The binder covers a patch of the target where two helix segments, the neighboring loops and a few exposed strand residues meet. Its heavy chain faces an acidic stretch that also holds an arginine; its light chain lies over a loop rich in proline. Such a surface offers charged groups for pairing, flat nonpolar faces for packing, and exposed backbone for hydrogen bonds. The target is an EVE domain-containing protein from Bacteria, and the binder is an antibody Fv. Structures and rankings alike were computed by a prediction model, and no experiment has confirmed them.

Target sequence: MSAYWAFLADPASYGWDDLVRETRAVWDGVRNAAAQRNMQRCEKGDEVLIYHTAPDKAAIGIARVVRTAYPDPNNDKLVVVDIEPVRPLERPIPLAEMKADDVLKDMSFVRMPRVAVQPITAQQWKRILKLGG
Starting binder, heavy and light chains: VH: EVQLQESGPSLVKPSQTLSLTCSVTGDSVTKRVVSWIRKFPGNKLEYMGYITRTGITNYHPSLKSRISITRDTSKNQYYLQLNSVTTEDTATYYCASNGLHVWGAGTTVTVSS VL: DIVLTQSPATLSVTPGDSVSLSCRASQSIGRYLHWYQQKSHESPRLLIKYASISLSGIPSRFSGSGSGTDFTLSINSVETEDFGMYFCQQALDLILTFGGGTKLEIK

Here is the predicted structure of the unmutated complex.
Amino acid sequence: MSAYWAFLADPASYGWDDLVRETRAVWDGVRNAAAQRNMQRCEKGDEVLIYHTAPDKAAIGIARVVRTAYPDPNNDKLVVVDIEPVRPLERPIPLAEMKADDVLKDMSFVRMPRVAVQPITAQQWKRILKLGG
Amino acid sequence: EVQLQESGPSLVKPSQTLSLTCSVTGDSVTKRVVSWIRKFPGNKLEYMGYITRTGITNYHPSLKSRISITRDTSKNQYYLQLNSVTTEDTATYYCASNGLHVWGAGTTVTVSS
Amino acid sequence: DIVLTQSPATLSVTPGDSVSLSCRASQSIGRYLHWYQQKSHESPRLLIKYASISLSGIPSRFSGSGSGTDFTLSINSVETEDFGMYFCQQALDLILTFGGGTKLEIK
Repeated sequence: MSAYWAFLADPASYGWDDLVRETRAVWDGVRNAAAQRNMQRCEKGDEVLIYHTAPDKAAIGIARVVRTAYPDPNNDKLVVVDIEPVRPLERPIPLAEMKADDVLKDMSFVRMPRVAVQPITAQQWKRILKLGG
Repeated sequence: EVQLQESGPSLVKPSQTLSLTCSVTGDSVTKRVVSWIRKFPGNKLEYMGYITRTGITNYHPSLKSRISITRDTSKNQYYLQLNSVTTEDTATYYCASNGLHVWGAGTTVTVSS
Repeated sequence: DIVLTQSPATLSVTPGDSVSLSCRASQSIGRYLHWYQQKSHESPRLLIKYASISLSGIPSRFSGSGSGTDFTLSINSVETEDFGMYFCQQALDLILTFGGGTKLEIK
């Protein structure tokens, strides 16, 4: 049974478009302790929602974990994972729409936008796919 | 805050090679996807191509025979080389990053004898 | 190649007017269309992504709509700082293409 995650990306630094061009990315630069703990829980095959933070403030695409947590070669106190893009959403989901949705408003990343890797429940994931395709 | 700045010659003679540098400064991003775009007289924009964090390149088909995009990640610099230029290559050249959210200031290159 | 056709080429208006700028794609690109503003002596500035996602910091008078092949950038009550070039850009292909631009100028 796959788990579901939100990876928050600064679109001015590295986002969905970059991931698609690279076909596989080391998801690095995550320093928050809670986010690091969540990355250590990622397993191969887990599905990932790529969410663009400001200025975009929208969920954009779906990726998959292809390598579980390993030491960051540039900072051995942190871990990284590898992800690959799966597909874009047919319709991007704005944050405002997530906040207004009875199921999605309670997503942890909607409530705690500073934690760059956060879990999504199966119910929330199903709702995301219904709204974004 | 990521900042990009183009540098290079403002005048290049026909048949020579145009060489430009994009210097990237900002917080911790030492590798990124960088694109080159140019704006011709008359305000037409052309996406020339890109280089990824792992060095994969892709180029506009009309430029493929004469363009090279490279990088030096130790210097956080990206390079555009355009061979065999003509007066039709006169343009303002920009580097840009990530979904074209961040653009350099641009550098105007005139190709003239 | 995906060709983007912008119309009109030039739009002359008085501050306070509301305007619509058109971008038409040669084939369906879904919602993979972005809008940029470029003022004199500045680099292009991203305004709208994915046809209708207005970026934070962009004035609310700017909005985008459309999908498939026909897209519109709307400016409600044009302000003097809005004059300049506006470009659409398709993001379906890895090699991006831009429309020819619409110049928004003072009447």

Residues are numbered sequentially along each chain, not by an antibody scheme. In the starting design, heavy Arg53 in CDR-H2 formed salt bridges with target Glu22 and Asp28, while heavy His101 in CDR-H3 packed on target Pro11, Ala12 and Pro55. Light Lys49, a framework residue, paired with target Asp56, and light Tyr32 in CDR-L1 packed on target Pro88. This was the first current lead.

The first design carried heavy N98F + light Y32W + light K49S + light L55A. It ranked worse, so the current lead stayed. Heavy Phe98, in CDR-H3, still packed on target Ala12 and Ser13. Light Trp32 reached target Trp16 and Ile60 but lost the hydrogen bond Tyr32 had made to the backbone of Leu89. Light Ser49 kept only a hydrogen bond to Asp56, and light Ala55, in CDR-L2, just grazed Pro55. The smaller side chains at 49 and 55 probably gave up charge pairing and packing, though the four replacements cannot be separated.

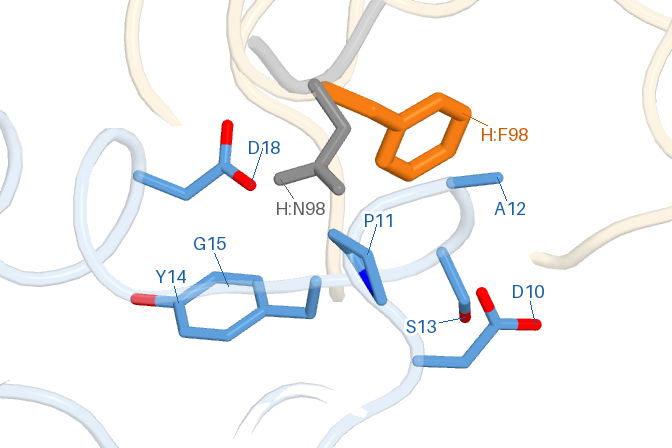
Heavy N98F near target Pro11, Ala12, Ser13 and Asp18, with the old side chain gray, the new one orange and the target's residues blue. The close-ups each come from a single predicted structure, whose polar contacts are dashed; the text counts only contacts that most of the models share.

Next came heavy R53I + light K49H. The calculation favored this design, and both replacements were carried forward. Heavy Ile53 gave up the salt bridges to target Glu22 and Asp28 but still packed on Tyr14 and Glu22, and its backbone kept a hydrogen bond to Glu22. Light His49 packed on and hydrogen-bonded to Asp56. Light His34 and Tyr50 also gained hydrogen bonds to target Asp17, which may have helped offset the lost charge pairs.

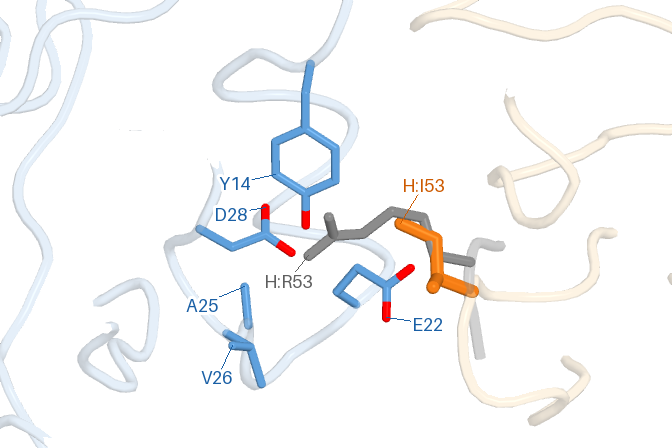
Heavy R53I beside target Tyr14, Glu22, Val26 and Asp28.

Light L55I + light L94D were then tried on the new lead. This design ranked far worse and was set aside. Light Leu55 had only a slight contact with target Pro55; light Leu94, in CDR-L3, had packed on Val20 while its backbone hydrogen-bonded to Arg21. The model could not settle on a placement for the new design, so its contacts cannot be read. An acidic side chain may suit nonpolar Val20 poorly, but neither replacement was tested alone.

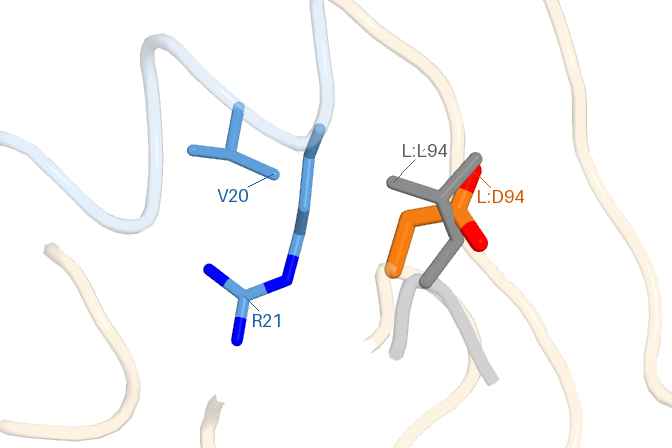
Light L94D beside target Val20 and Arg21.

The following design joined heavy T52D + light R31Y + light S54E + light S56R. Binding was predicted to weaken greatly, and the current lead was kept. Heavy Thr52, in CDR-H2, had packed on target Glu22; light Arg31 had packed on Arg91 and Pro92; and light Ser56 had packed on Pro55. Again no reliable arrangement emerged. Placing heavy Asp52 near Glu22 would bring two negative charges together, a plausible contributor among four changes.

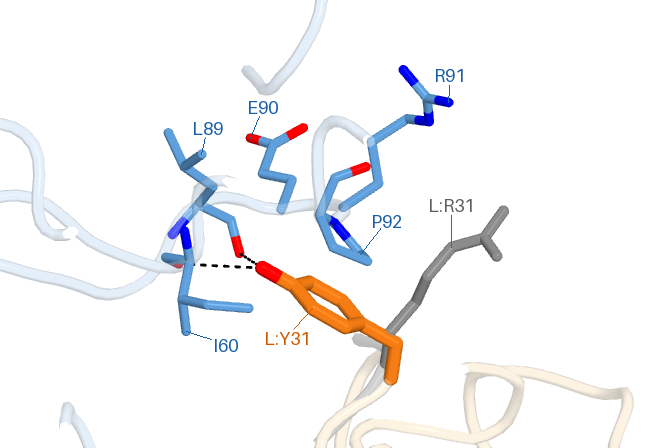
Light R31Y facing target Ile60, Glu90, Arg91 and Pro92.

Heavy I53R + heavy N98S came next. The design ranked better and became the current lead. Arg53 restored the salt bridge with target Glu22 while keeping its packing on Tyr14 and Glu22. Heavy Ser98 lost the hydrogen bond that Asn98 had made to the backbone of Ala12, but heavy Arg32 now supplied one there. The regained charge pair probably helped, although the pair of replacements gives no separate credit to either.

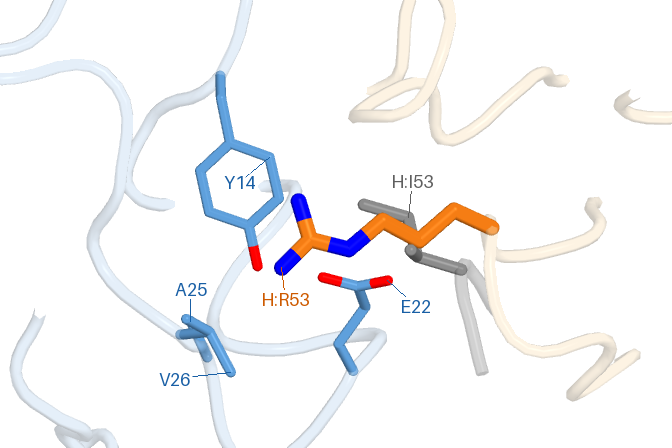
Heavy I53R beside target Tyr14, Glu22, Ala25 and Val26.

Light R31F + light A91S followed. They were disfavored by the calculation, leaving the lead unchanged. Light Arg31 had sat close to target Arg91, a pairing of like charges; Phe31 removed that and packed on Arg91 and Pro92. Light Ser91, in CDR-L3, made no steady contact, just like the alanine before it. Light Ile53 lost its packing on Pro94, but the contacts do not fully explain the poorer rank.

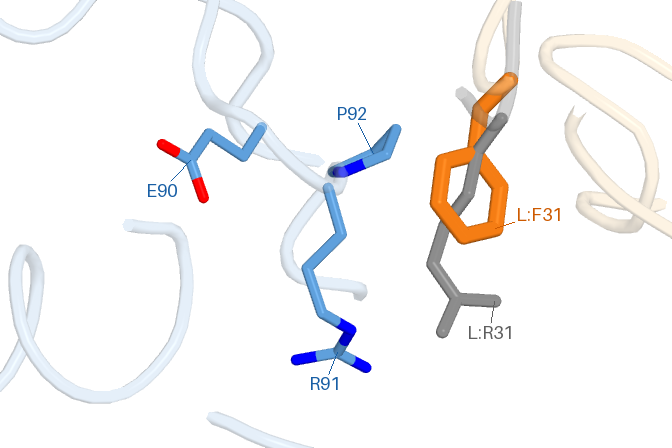
Light R31F beside target Glu90, Arg91 and Pro92.

Heavy R32G + heavy S98Y made up the next design. It ranked far worse, and the lead stood. Heavy Arg32, in CDR-H1, had hydrogen-bonded to the backbone of target Ala12, whereas Ser98 had only brushed Asp17, Asp18 and Arg21. The replacement complex had no dependable predicted placement. Glycine has no side chain to replace arginine's hydrogen bond, a likely cost, but the larger tyrosine at 98 was changed at the same time.

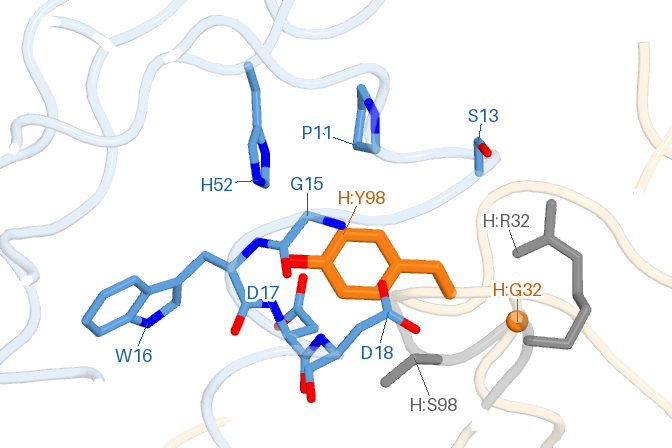
Heavy R32G and S98Y, laid onto the earlier design's pose, near target Pro11, Ser13, Trp16 and Asp18.

Four positions changed together in heavy K31A + heavy R32Q + heavy R53A + light R31V. The design was predicted to diminish binding greatly, and it was not carried forward. Before the change, heavy Lys31 paired with target Asp28 and heavy Arg53 with Glu22. The two alanines cannot form those salt bridges, which may account for part of the loss. The model gave no trustworthy new interface from which to judge the rest.

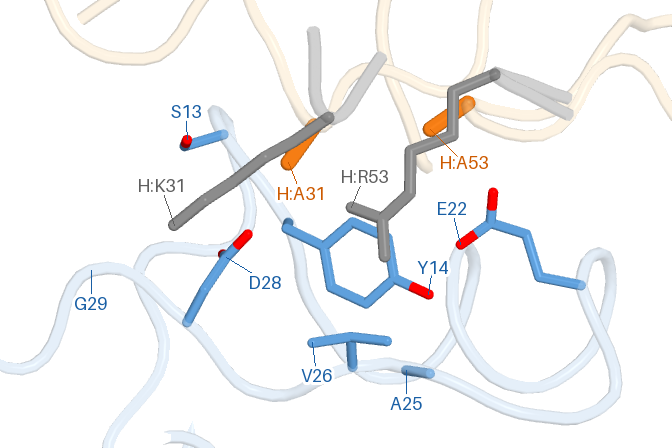
Heavy K31A and R53A, laid onto the earlier design's pose, near target Tyr14, Glu22, Val26 and Asp28.

A broader set followed: heavy I56E + heavy H101Y + light H49K + light L55M. Its rank was essentially level with the lead, which was retained. Heavy Tyr101 kept histidine's packing and its hydrogen bond to target Asp56. Light Lys49 exchanged packing on Asp56 for a salt bridge with Asp17, while light Met55 packed on both Pro55 and Asp56. Heavy Thr52 and Val102 each lost a packing contact, so gains and losses may have balanced.

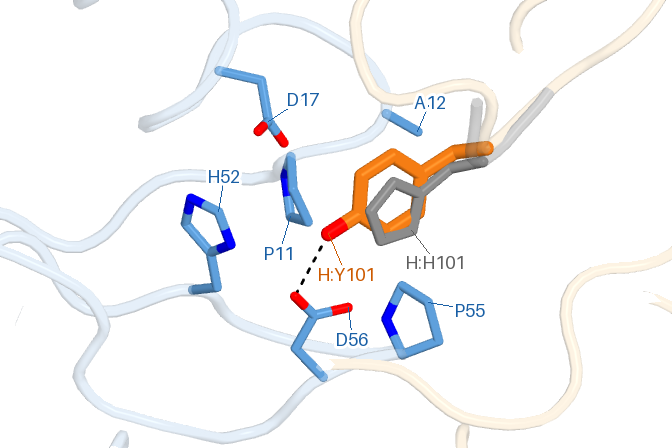
Heavy H101Y near target Pro11, Ala12, Pro55 and Asp56.

Heavy G99L + light R31P were paired next. This design ranked far worse, so the lead did not change. Heavy Gly99, in CDR-H3, had barely met target Asp17, while light Arg31 packed on Arg91. No firm placement was predicted afterward. Leucine's added bulk may have been hard to fit at a position occupied by glycine, but light Pro31 could also have contributed.

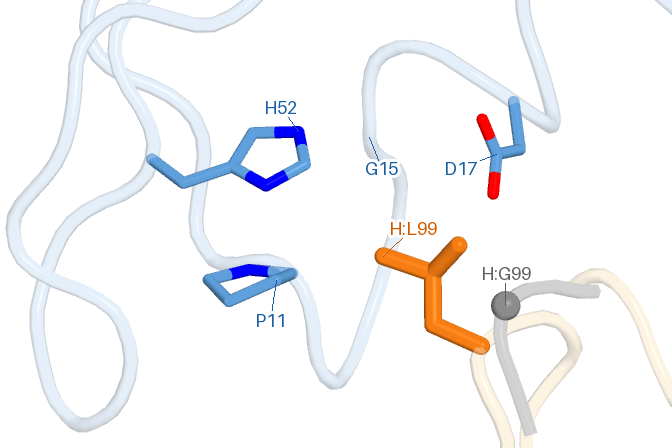
Heavy G99L near target Pro11, Gly15, Asp17 and His52.

Heavy R32L + heavy V33T changed two neighbors in CDR-H1. Binding was predicted to weaken by a large margin, and the lead remained in place. Leu32 packed on target Ser13 but lost arginine's hydrogen bond to the backbone of Ala12, which a nonpolar side chain cannot replace. Thr33 gained a hydrogen bond to Asp18, and heavy Thr54 gained bonds to Glu22. Those polar gains evidently did not rescue the predicted interface.

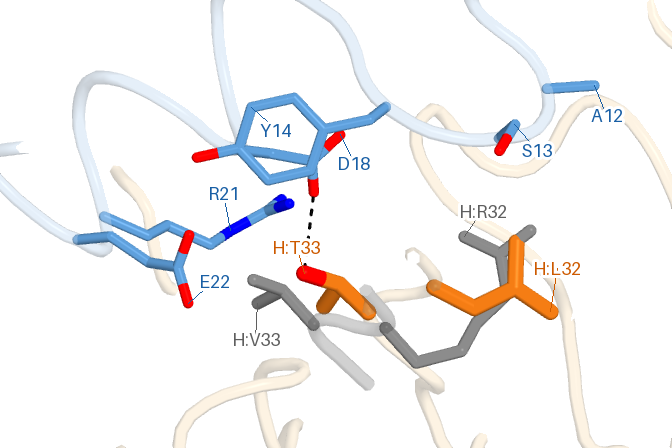
Heavy R32L and V33T near target Ala12, Ser13, Asp18 and Glu22.

The next set was heavy V34W + heavy R53K + heavy S98N + heavy H101Y. The calculation strongly disfavored it, and the lead was kept. Trp34, in CDR-H1, made no steady target contact. Asn98 gained hydrogen bonds to target Asp18 and to the backbones of Pro11 and Ser13, and Tyr101 still bonded to Asp56. Lys53, though positively charged, lacked arginine's salt bridge with Glu22; that loss may have mattered, but the four effects remain mixed.

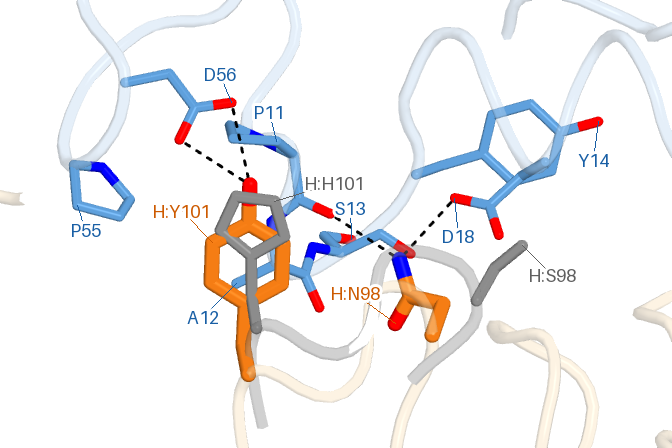
Heavy S98N and H101Y near target Pro11, Ser13, Asp18 and Asp56.

Heavy R32S + light R31K + light I53F + light L94V were tested together. They ranked far worse and were not carried forward. Light Phe53, in CDR-L2, added packing on target Ala58 while keeping Pro92 and Pro94. Light Val94 packed on Arg21 and retained the backbone hydrogen bond. Heavy Ser32, however, made no steady contact where Arg32 had bonded to the backbone of Ala12. Its shorter side chain may therefore have been costly.

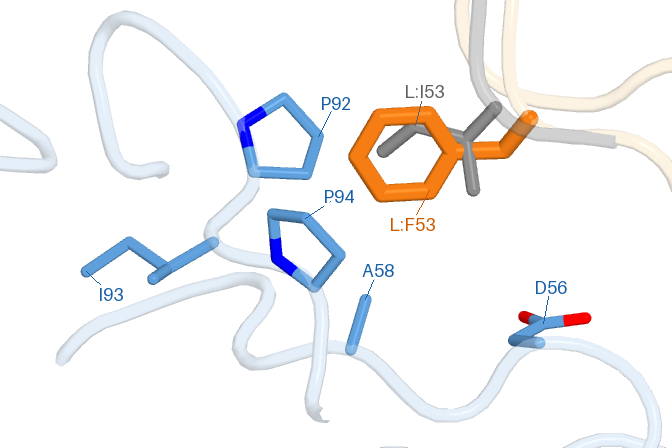
Light I53F near target Asp56, Ala58, Pro92 and Pro94.

Heavy Y50H + heavy R53Y + light Y32I + light L94R formed another combination. It ranked far worse, leaving the lead untouched. Heavy His50, in CDR-H2, still packed on target Arg21. Tyr53 hydrogen-bonded to the backbone of Val26 but gave up the salt bridge with Glu22. Light Ile32 kept packing on Pro88, yet its nonpolar side chain could not replace tyrosine's hydrogen bond to the backbone of Leu89, one possible cause of the decline.

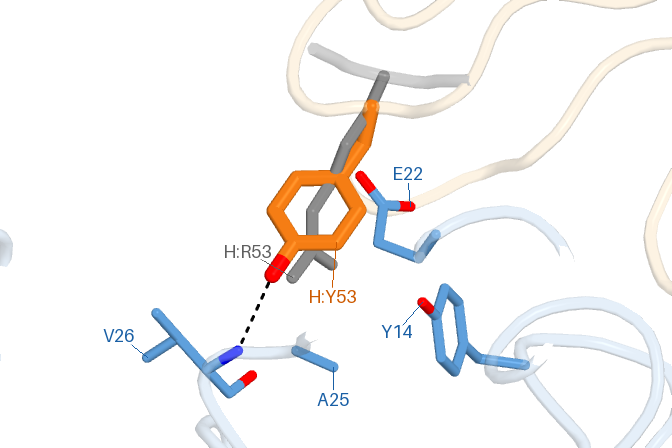
Heavy R53Y beside target Tyr14, Glu22, Ala25 and Val26.

Heavy Y50D + heavy I56L came after that. Binding was predicted to fall sharply, so the lead stayed. Asp50 formed a salt bridge with target Arg21 and kept packing on it, an apparently suitable match of charge. Leu56 had no steady target contact, and packing by heavy Thr52, His101 and Val102 shrank. The recorded contacts do not adequately explain so large a drop.

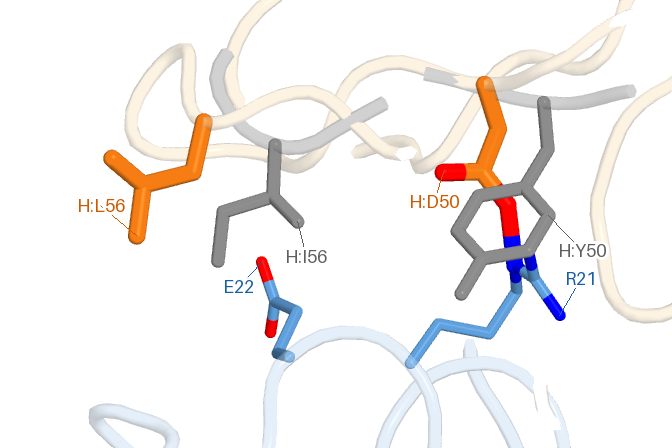
Heavy Y50D and I56L near target Arg21 and Glu22.

Then came heavy Y50K + light R31F + light A91S + light L94P. This design ranked better, and all four replacements entered the lead. Lys50 sat near target Arg21 despite their like charges. Phe31 packed across Ile60, Pro88, Glu90, Arg91 and Pro92; Ser91 hydrogen-bonded to Asp17, and its backbone bonded to Arg21. Pro94 lost leucine's backbone bond but packed on Arg21. Broader nonpolar packing by Phe31 may have helped. Since R31F + A91S had ranked worse against the same lead, the benefit depended on adding Y50K and L94P, whose separate effects are unknown.

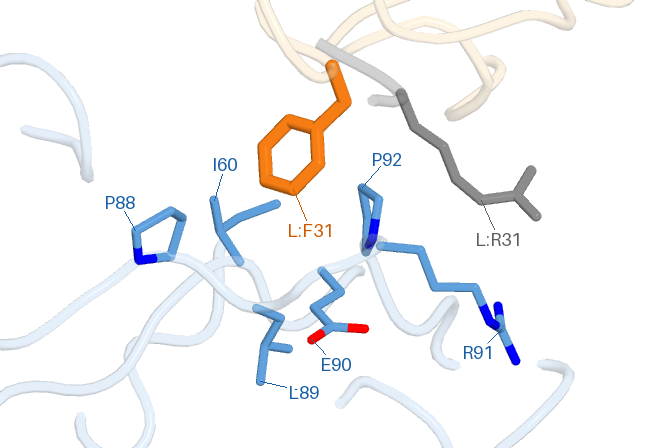
Light R31F near target Ile60, Pro88, Glu90, Arg91 and Pro92.

That last design was the overall best, and it ranked far better than the starting one.

Best binder, heavy and light chains: VH: EVQLQESGPSLVKPSQTLSLTCSVTGDSVTKRVVSWIRKFPGNKLEYMGKITRTGITNYHPSLKSRISITRDTSKNQYYLQLNSVTTEDTATYYCASSGLHVWGAGTTVTVSS VL: DIVLTQSPATLSVTPGDSVSLSCRASQSIGFYLHWYQQKSHESPRLLIHYASISLSGIPSRFSGSGSGTDFTLSINSVETEDFGMYFCQQSLDPILTFGGGTKLEIK

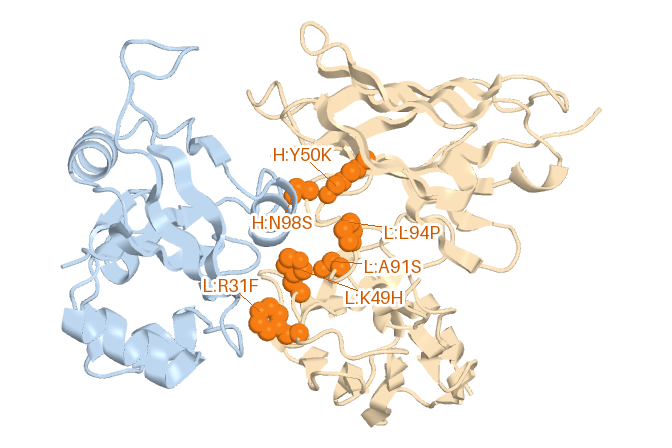
The whole complex, target pale blue and binder pale orange, with side chains that differ from the start shown as orange spheres.

For this target, the predictions favored a heavy chain with arginine at 53, where it paired with target Glu22 and Asp28 in the best design. Isoleucine was tolerated in one context, but alanine, lysine and tyrosine appeared only in much poorer combinations. Keeping heavy Arg32 was also the safer choice: glycine, glutamine, leucine and serine all accompanied large losses, though never alone. At heavy 98, small, polar serine looked suitable near Ala12 and Asp18; at 101, histidine or tyrosine could meet Asp56.

On the light chain, the best design used aromatic Phe31 over the proline-rich loop, Tyr32 beside Trp16, and His49 against Asp56. Phe31 needed the right companions, and Lys49 was also workable. Leucine or methionine at 55 suited Pro55 better than the smaller alanine appeared to. Pro94 worked alongside Lys50, whereas aspartate, valine and arginine at 94 occurred in far poorer designs. The predictions advised against discarding heavy Arg32 or Arg53, adding acid near Glu22, or judging a replacement by charge alone: heavy Asp50 paired with Arg21 and still ranked far worse, while Lys50 belonged to the best design.